A nanobody against a DUF4258 domain-containing protein

The surface that the nanobody covered on this DUF4258 domain-containing protein ran from a helical patch of histidines and arginines, across a partly hydrophobic sheet, to a loop carrying an aspartate. All structures and effects on binding here were a model's estimates, and none was measured.

Target sequence: MAVLKKIHEFGKRNRIEFTHHARLRMYKRGISAEDIRECLLKGRIVESHPNDRPYPSYLLFLEDKYLYTVCAVAETKIYIITAYYP

Starting nanobody: QVQLVESGGGLVQAGDSLRVSCAGSGFSIRWFTLGWFRQAPGKEREFVASISRDGITNYADSVRGRFTISRDNAESMMYLQMNSLKPEDTAVYYCAAKDPGEDNYDDEANYDYWGQGTQVTVSS

Co-folded model of the target and the binder:
Amino acid sequence: MAVLKKIHEFGKRNRIEFTHHARLRMYKRGISAEDIRECLLKGRIVESHPNDRPYPSYLLFLEDKYLYTVCAVAETKIYIITAYYP
Amino acid sequence: QVQLVESGGGLVQAGDSLRVSCAGSGFSIRWFTLGWFRQAPGKEREFVASISRDGITNYADSVRGRFTISRDNAESMMYLQMNSLKPEDTAVYYCAAKDPGEDNYDDEANYDYWGQGTQVTVSS
């Protein structure tokens, strides 16, 4: 619950950093940065790993676009690890 | 930002066993399919084994029944247990990571993260 609020705030403030892997796969799959931001703002958490190192990591699902986003939630930003369609 | 480092390679005799390891750092490796590839001198790099997020494994025919891939997501580790080693298993072994799922598990072009490799040499 608290982490979803944090994810939403990072999405609203555009505190988002994409890994090189994520950008490559987003390009190949036709996933835009705005699609990712929408997933952070409107998606639900479907898998949680709060003890992951160096940062907690989560899988979000945006039903409207049938989009999964894997992210790591750091102190000041959210890292996009990858994104894909089912 | 995912970094992979192999270890555990060495010189062994035919028939011996050896376990090589892959340590992941940076972001969690739990989100990826992980694989082992190998390259013998003068040959193209070839698929050895893969393991999905959910533990589904695939093996090249040349190693099936002798090699076992495993992962420990909590410790950020992947392993390759190599039993009944043969001289033709001599190669540099690379760990690698790709997006989740089993599709294209044997195509190195789909693996974006790679380790530096560890040498395994099997003498007769």
């Amino acid at each position: 619950m608290a982490v979803l609020k944090k994810i939403h705030e990072f999405g609203k403030r555009n505190r988002i950093e994409f890994t090189h892997h994520a950008r490559l796969r987003m390009y190949k799959r036709g996933i835009s940065a705005e699609d990712i931001r929408e997933c952070l703002l409107k998606g639900r958490i479907v898998e949680s790993h709060p003890n992951d190192r160096p940062y907690p990591s989560y899988l979000l699902f945006l039903e409207d676009k049938y989009l999964y986003t894997v992210c790591a939630v750091a102190e000041t930003k959210i890292y996009i690890i990858t994104a894909y369609y089912p | 930002q995912v970094q992979l480092v192999e270890s555990g390679g060495g010189l062994v005799q035919a028939g011996d066993s050896l376990r090589v390891s892959c340590a992941g750092s940076g972001f969690s490796i739990r989100w990826f399919t992980l694989g082992w590839f190998r390259q013998a001198p003068g040959k193209e790099r070839e698929f050895v084994a893969s393991i999905s997020r959910d533990g589904i494994t695939n093996y090249a025919d040349s190693v099936r029944g002798r090699f076992t891939i495993s992962r420990d997501n909590a410790e950020s580790m992947m392993y390759l247990q190599m039993n009944s080693l043969k001289p033709e298993d001599t190669a540099v072994y690379y760990c690698a990571a790709k997006d989740p799922g089993e599709d294209n598990y044997d195509d190195e072009a789909n693996y974006d993260y790679w380790g530096q490799g560890t040498q395994v040499t099997v003498s007769s």

Numbering is sequential along each chain, with no antibody scheme. In the starting design, the first baseline, the binder's CDR1 laid F27 and W31 on the sheet and reached the target's D52 with S28 and R30. From CDR2, R53 paired with the target's E47, while D99 and D112 in CDR3 faced the target's H21, R25 and R29. Each candidate made its replacements in the binder and was compared with the baseline, the best design up to then.

The first candidate combined G to F at position 26, F to L at 32, A to W at 109 and D to V at 112, and was predicted to bind worse. Valine still lay against the target's H21 but lost the hydrogen bond to it and the salt bridge to R25. Leucine gave up the target's I81 and only grazed H21, while the two new aromatic rings found little or nothing to hold.

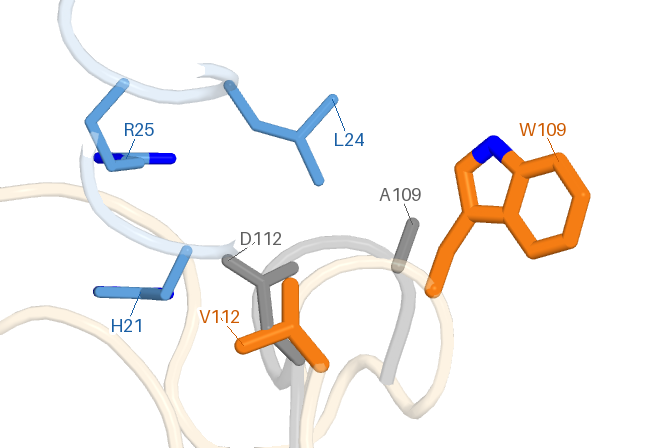
D to V at 112 and A to W at 109 near the target's H21, L24 and R25, with old side chains gray, new ones orange and target residues blue. Dashes in these pictures mark polar contacts in a single prediction; a bond that most other predictions lack is treated as absent in the text.

With F to V at position 27, D to W at 99, A to H at 109 and D to N at 112, the next candidate scored far below the baseline. F27 had lain against the target's T19, Y55, A72, Y79 and I81; valine reached only I81. Removing both aspartates also removed their salt bridges to the target's R25 and R29, which tryptophan's packing apparently could not make up for.

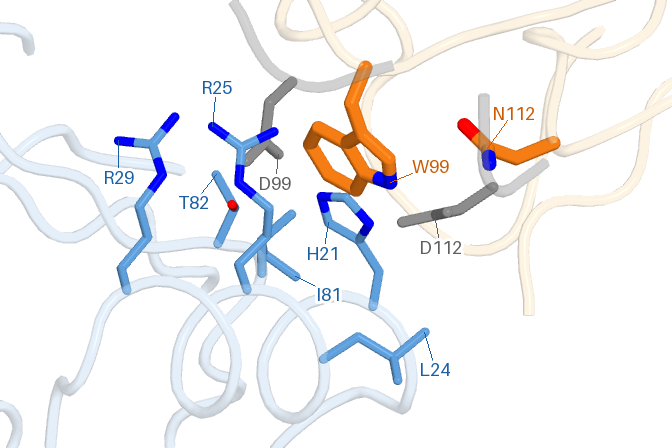
D to W at 99 and D to N at 112, with the target's H21, R25, R29 and T82.

F to M at position 32, R to H at 53, D to V at 99 and D to N at 112 were together predicted to be very damaging. The model could not place this binder reliably, so its contacts were unknown, though three of the replaced residues had formed salt bridges.

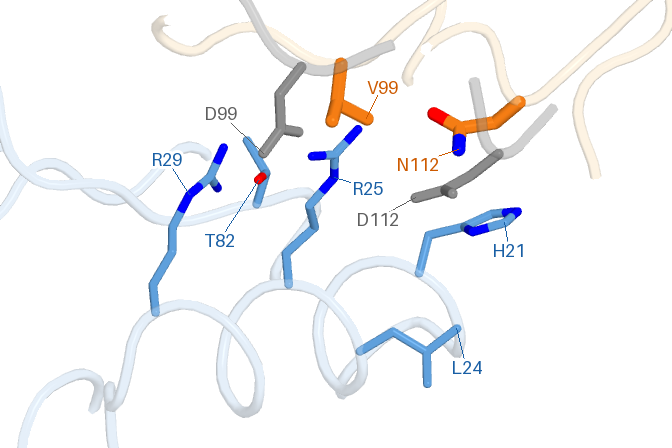
D to V at 99 and D to N at 112, with the target's H21, R25 and R29.

A candidate with G to F at position 26, W to F at 31, F to L at 32 and N to D at 110 was computed to be unfavorable. Phenylalanine at 31 kept most of tryptophan's footprint but lost the target's L59 and, lacking a ring NH, the hydrogen bond to S57. Leucine made no lasting contact, while position 110 kept its backbone hydrogen bond to the target's R25.

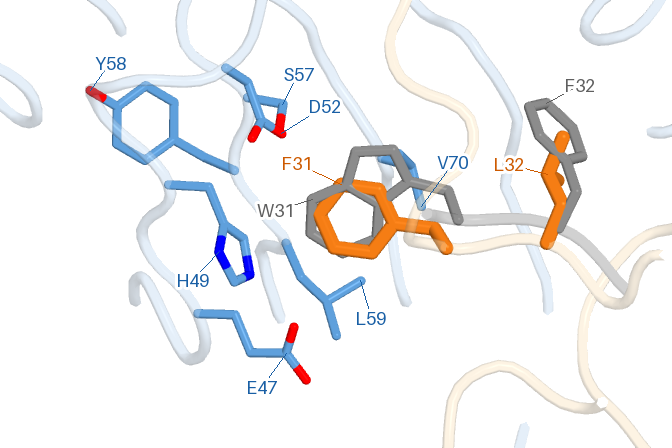
W to F at 31 and F to L at 32, with the target's H49, S57, L59 and V70.

E to P at position 108 was predicted to be advantageous and entered the baseline. Neither residue held a contact with the target, so the interface offered no explanation. Proline may have steadied CDR3 by restricting its backbone.

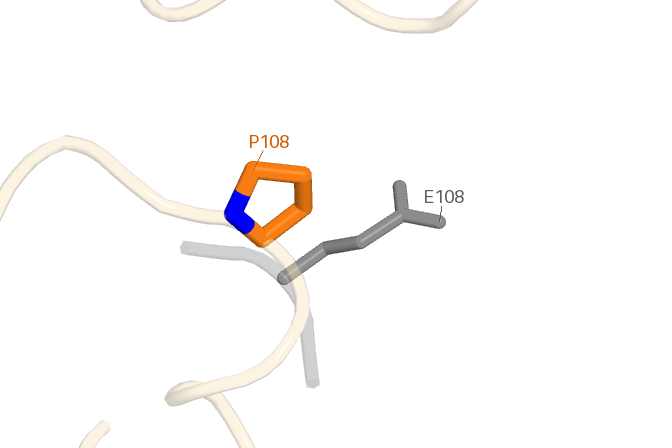
E to P at 108, with no target residue close enough to draw.

D to T at position 103 with N to G at 104 scored above that baseline, and both were carried forward. These CDR3 positions also stayed clear of the target before and after, so any benefit was presumably indirect, perhaps an easier turn in the loop.

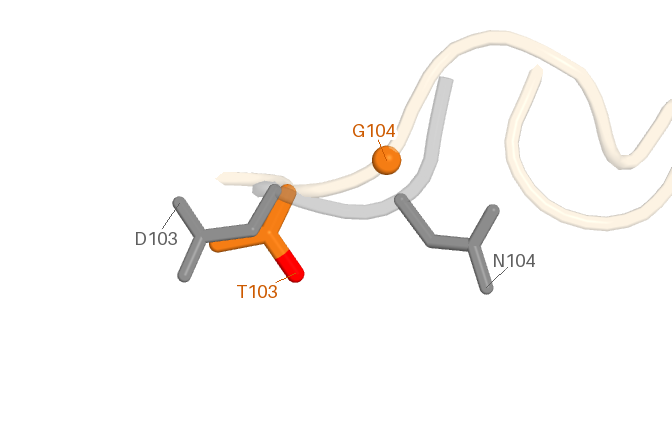
D to T at 103 and N to G at 104, with no target residue close enough to draw.

The pair F to L at position 32 and D to T at 99 was predicted to bind far worse. Threonine kept a hydrogen bond to the target's T82 but lost the one to H21 and the salt bridge to R29, and leucine let go of I81. A neutral side chain probably suited this basic patch poorly, although the two replacements were not separated.

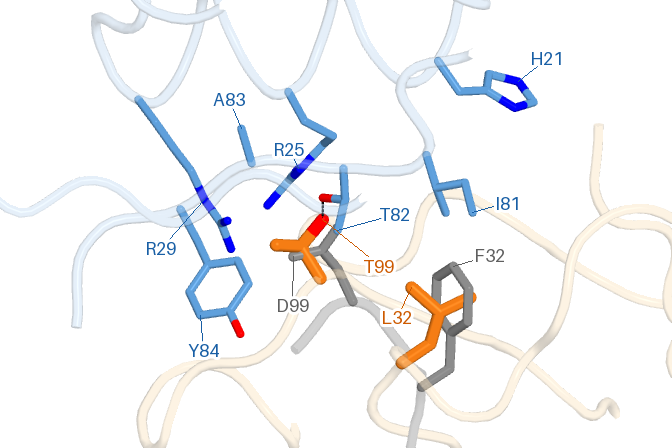
D to T at 99 and F to L at 32, with the target's H21, R29, I81 and T82.

On its own, F to I at position 27 was expected to hurt. Of phenylalanine's five partners on the target, isoleucine retained only I81. As with valine, a side chain branched close to the backbone seemed unable to spread across this patch.

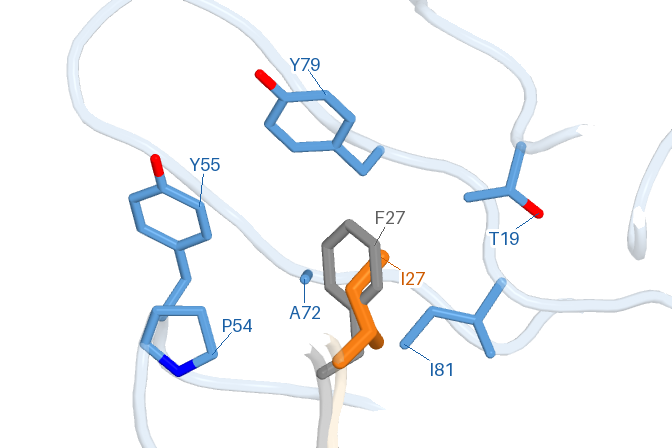
F to I at 27, with the target's T19, Y55, A72, Y79 and I81.

D to G at position 112 was predicted to be tolerated, with no clear change, and was not kept. Packing on the target's H21 and the salt bridge to R25 disappeared, while the binder's Q1 met the target's H20 and its E102 paired with K28. This aspartate thus appeared dispensable, perhaps because other contacts compensated.

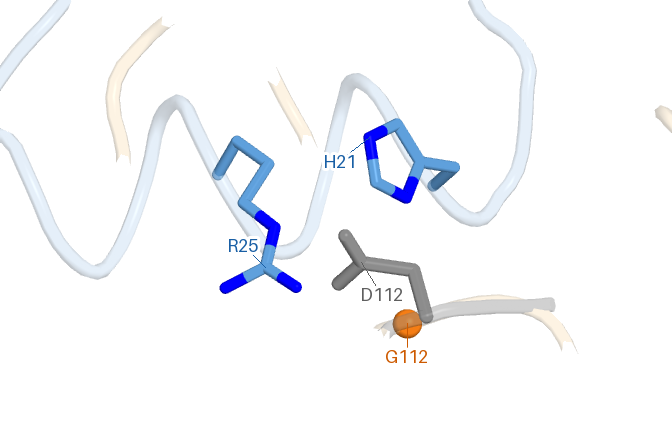
D to G at 112, with the target's H21 and R25.

Combining F to G at position 32, R to Y at 53, G to F at 101 and N to E at 110 was computed to be strongly unfavorable. No trustworthy arrangement of the complex emerged. The binder had given up the side chains that met the target's I81 and E47 and added bulk near Y84, and any of these could have mattered.

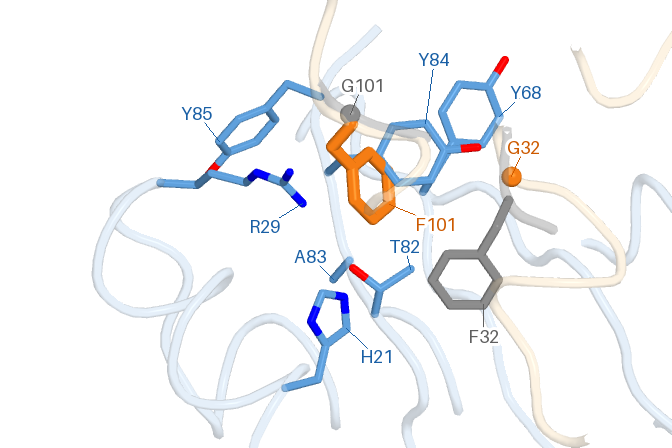
G to F at 101 and F to G at 32, laid onto the earlier design's pose, with the target's H21, R29 and Y84.

R to H at position 53 with Y to I at 113 scored far below the baseline. Isoleucine still rested on the target's H21, as tyrosine had, but the shorter, mostly neutral histidine lost the salt bridge to E47. That was the likelier cause, though several CDR3 contacts slipped too.

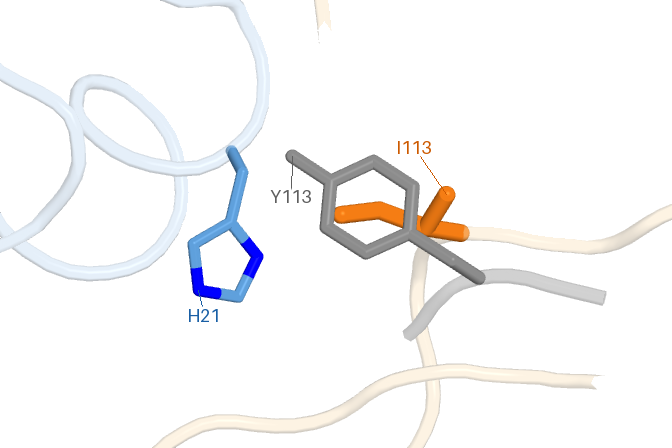
Y to I at 113, with the target's H21.

The single replacement G to P at position 26 was expected to hurt badly. Both residues merely brushed the target's P54, yet the binder's F27 lost the target's Y55, and its S28 lost all contact with D52. Glycine probably allowed CDR1 a backbone shape that proline could not adopt.

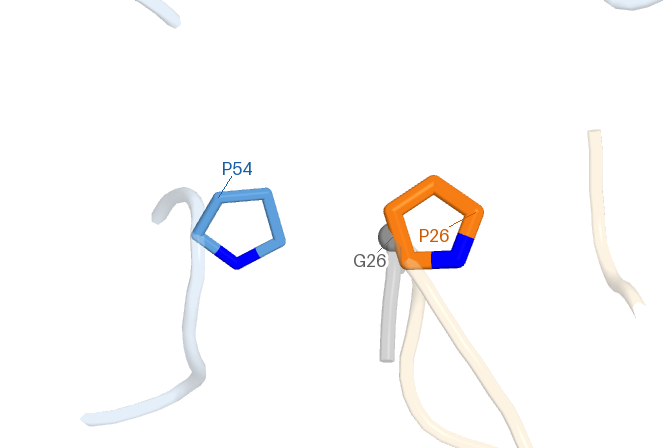
G to P at 26, with the target's P54.

Next came S to T at position 28, G to L at 101, G to T at 104 and D to E at 112, predicted to bind much worse. Threonine at 28 lost serine's hydrogen bond to the target's D52, while glutamate kept the salt bridge to R25. Leucine settled on the target's Y84 and the binder's D99 lost both hydrogen bonds, suggesting a displaced CDR3.

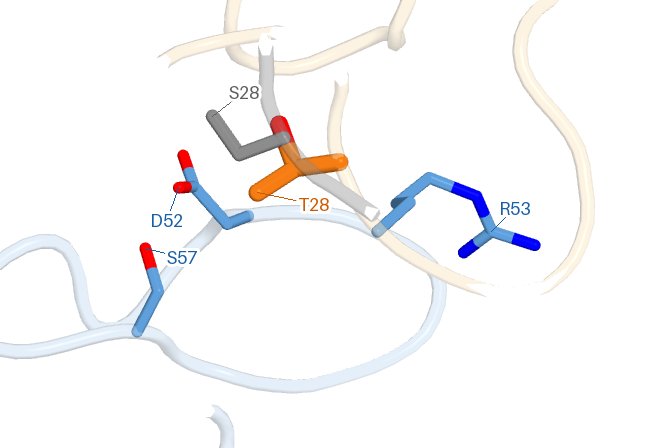
S to T at 28, with the target's D52, R53 and S57.

S to G at position 28, R to T at 30, N to E at 58 and K to L at 98 were computed to be favorable, and all four joined the baseline. Position 28 released the target's D52, and threonine replaced arginine's salt bridge to it with a hydrogen bond while still bonding to H49. The binder's W31 gained a hydrogen bond to the target's H49, and its F27 traded I81 for P54. Smaller side chains may have let CDR1 seat better, but positions 58 and 98, though out of contact, could also have contributed.

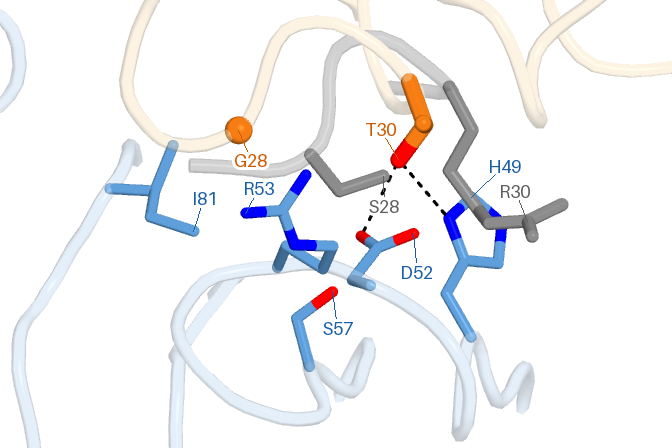
R to T at 30 and S to G at 28, with the target's H49, D52 and I81.

T to Q at position 30 with G to K at 101 was predicted to be severely damaging. Glutamine kept the target's D52, but neither it nor the binder's W31 hydrogen-bonded to H49. Lysine reached the target's Y84 and the backbone of Y85 and P86, yet placed a positive charge against R29, which may have offset those additions.

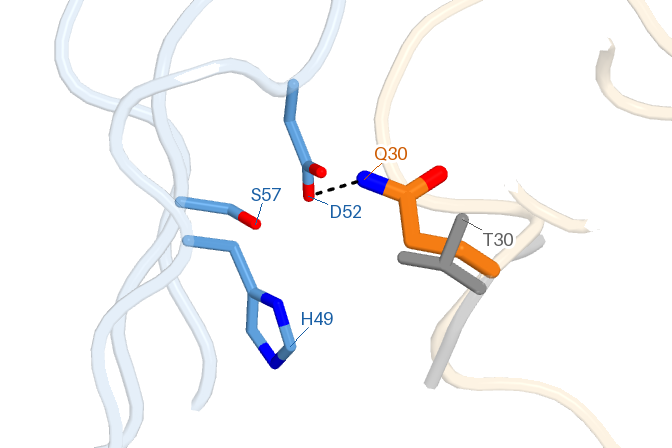
T to Q at 30, with the target's H49, D52 and S57.

A candidate carrying F to Y at position 27, P to F at 100, G to R at 101 and E to D at 102 scored well below the baseline, a large drop. Tyrosine lost the target's T19 and A72 while gaining I81, and position 100 lost T82. Aspartate preserved glutamate's salt bridges to the target's R25 and R29, so the added bulk at the other three positions seemed more suspect.

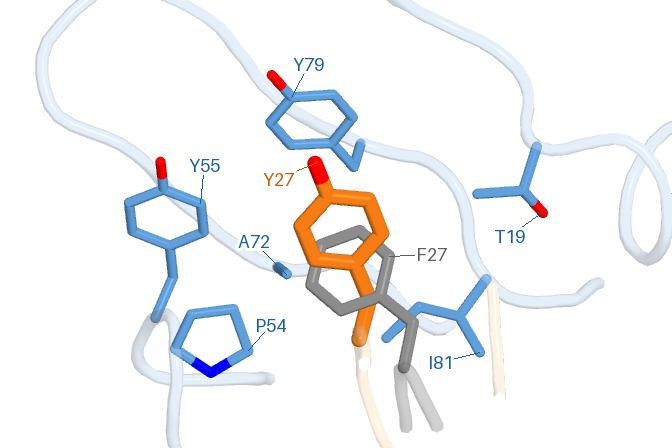
F to Y at 27, with the target's T19, Y55, A72, Y79 and I81.

F to L at positions 27 and 32, G to S at 101 and N to Y at 110 were predicted to bind about as well as the baseline, which stayed in place. Unlike isoleucine, leucine at 27 covered most of phenylalanine's patch, exchanging the target's A72 for I81. Leucine at 32 kept the target's H21, and the small serine hydrogen-bonded to R25 and touched Y84.

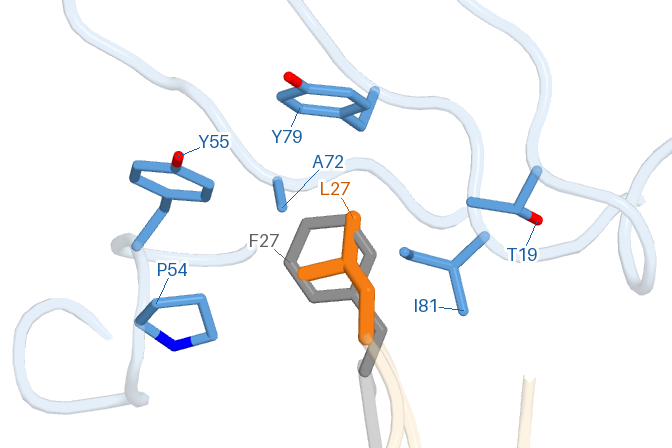
F to L at 27, with the target's T19, P54, Y55, Y79 and I81.

Together, D to S at position 54, G to L at 101, N to S at 110 and D to E at 112 were expected to hurt greatly. Neither serine engaged the target, and glutamate kept the salt bridge to R25 while adding a hydrogen bond to H21. Leucine pressed on the target's R29 and Y84 as the binder's F27 and W31 each lost a contact, so bulk at 101 may have shifted the binder.

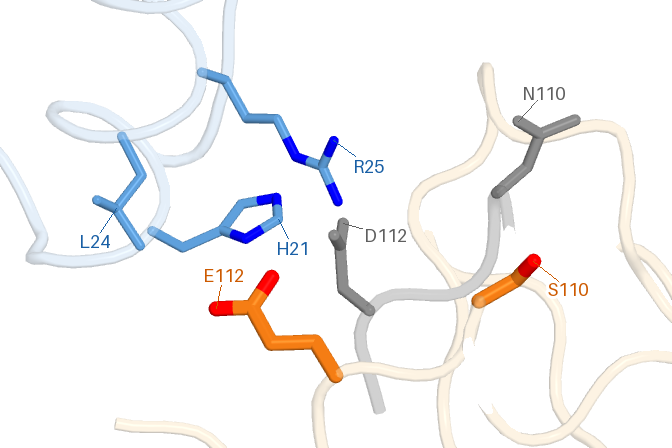
D to E at 112 and N to S at 110, with the target's H21, L24 and R25.

T to R at position 30 with P to V at 100 was predicted to bind worse. Arginine restored the salt bridge to the target's D52, but the binder's W31 lost its hydrogen bond to H49. Valine kept the target's Y84 and lost T82, so either replacement could have been responsible.

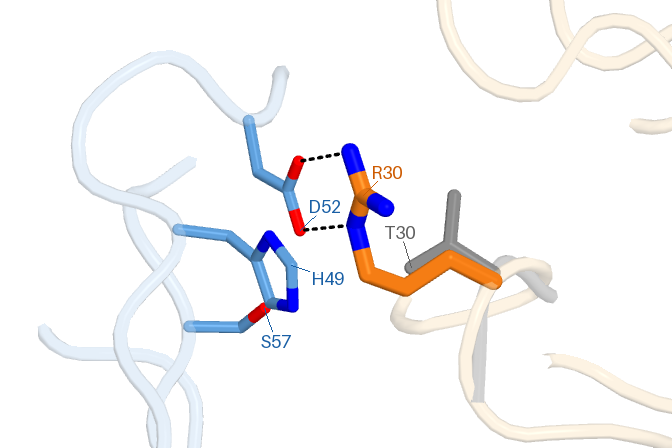
T to R at 30, with the target's H49, D52 and S57.

The best design overall carried G28, T30, E58, L98, T103, G104 and P108. It scored far above the starting nanobody, and its interface was predicted with confidence.

Best sequence: QVQLVESGGGLVQAGDSLRVSCAGSGFGITWFTLGWFRQAPGKEREFVASISRDGITEYADSVRGRFTISRDNAESMMYLQMNSLKPEDTAVYYCAALDPGETGYDDPANYDYWGQGTQVTVSS

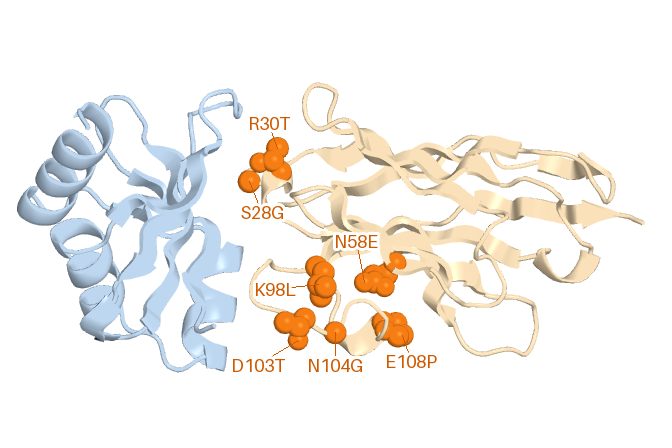
The whole final complex, with the target pale blue, the binder pale orange and side chains that differ from the start as orange spheres.

For this target, the predictions favored two hydrophobic anchors in CDR1: phenylalanine at 27, or possibly leucine, against the target's T19, P54, Y55 and Y79, and tryptophan at 31 across S57, Y58, L59 and V70. Around them, the best design had glycines at 26 and 28 and a small threonine at 30, bonding to the target's H49 and D52. Charge pairing was favored on either side, with the binder's R53 against the target's E47 and its D99 and E102 against the basic helix, though none of these was varied alone. The binder's P100 covered the target's T82 and Y84, and its F32 and Y113 flanked H21, where D112 appeared optional.

The predictions argued against isoleucine or valine at 27, proline at 26, and giving up the charge at 53 or 99. Every candidate with a large side chain at 101 was predicted to bind far worse, always alongside other replacements, so glycine or serine looked safer there. They also favored attention to CDR3 beyond the interface, where two of the gains arose at positions that made no steady contact with the target.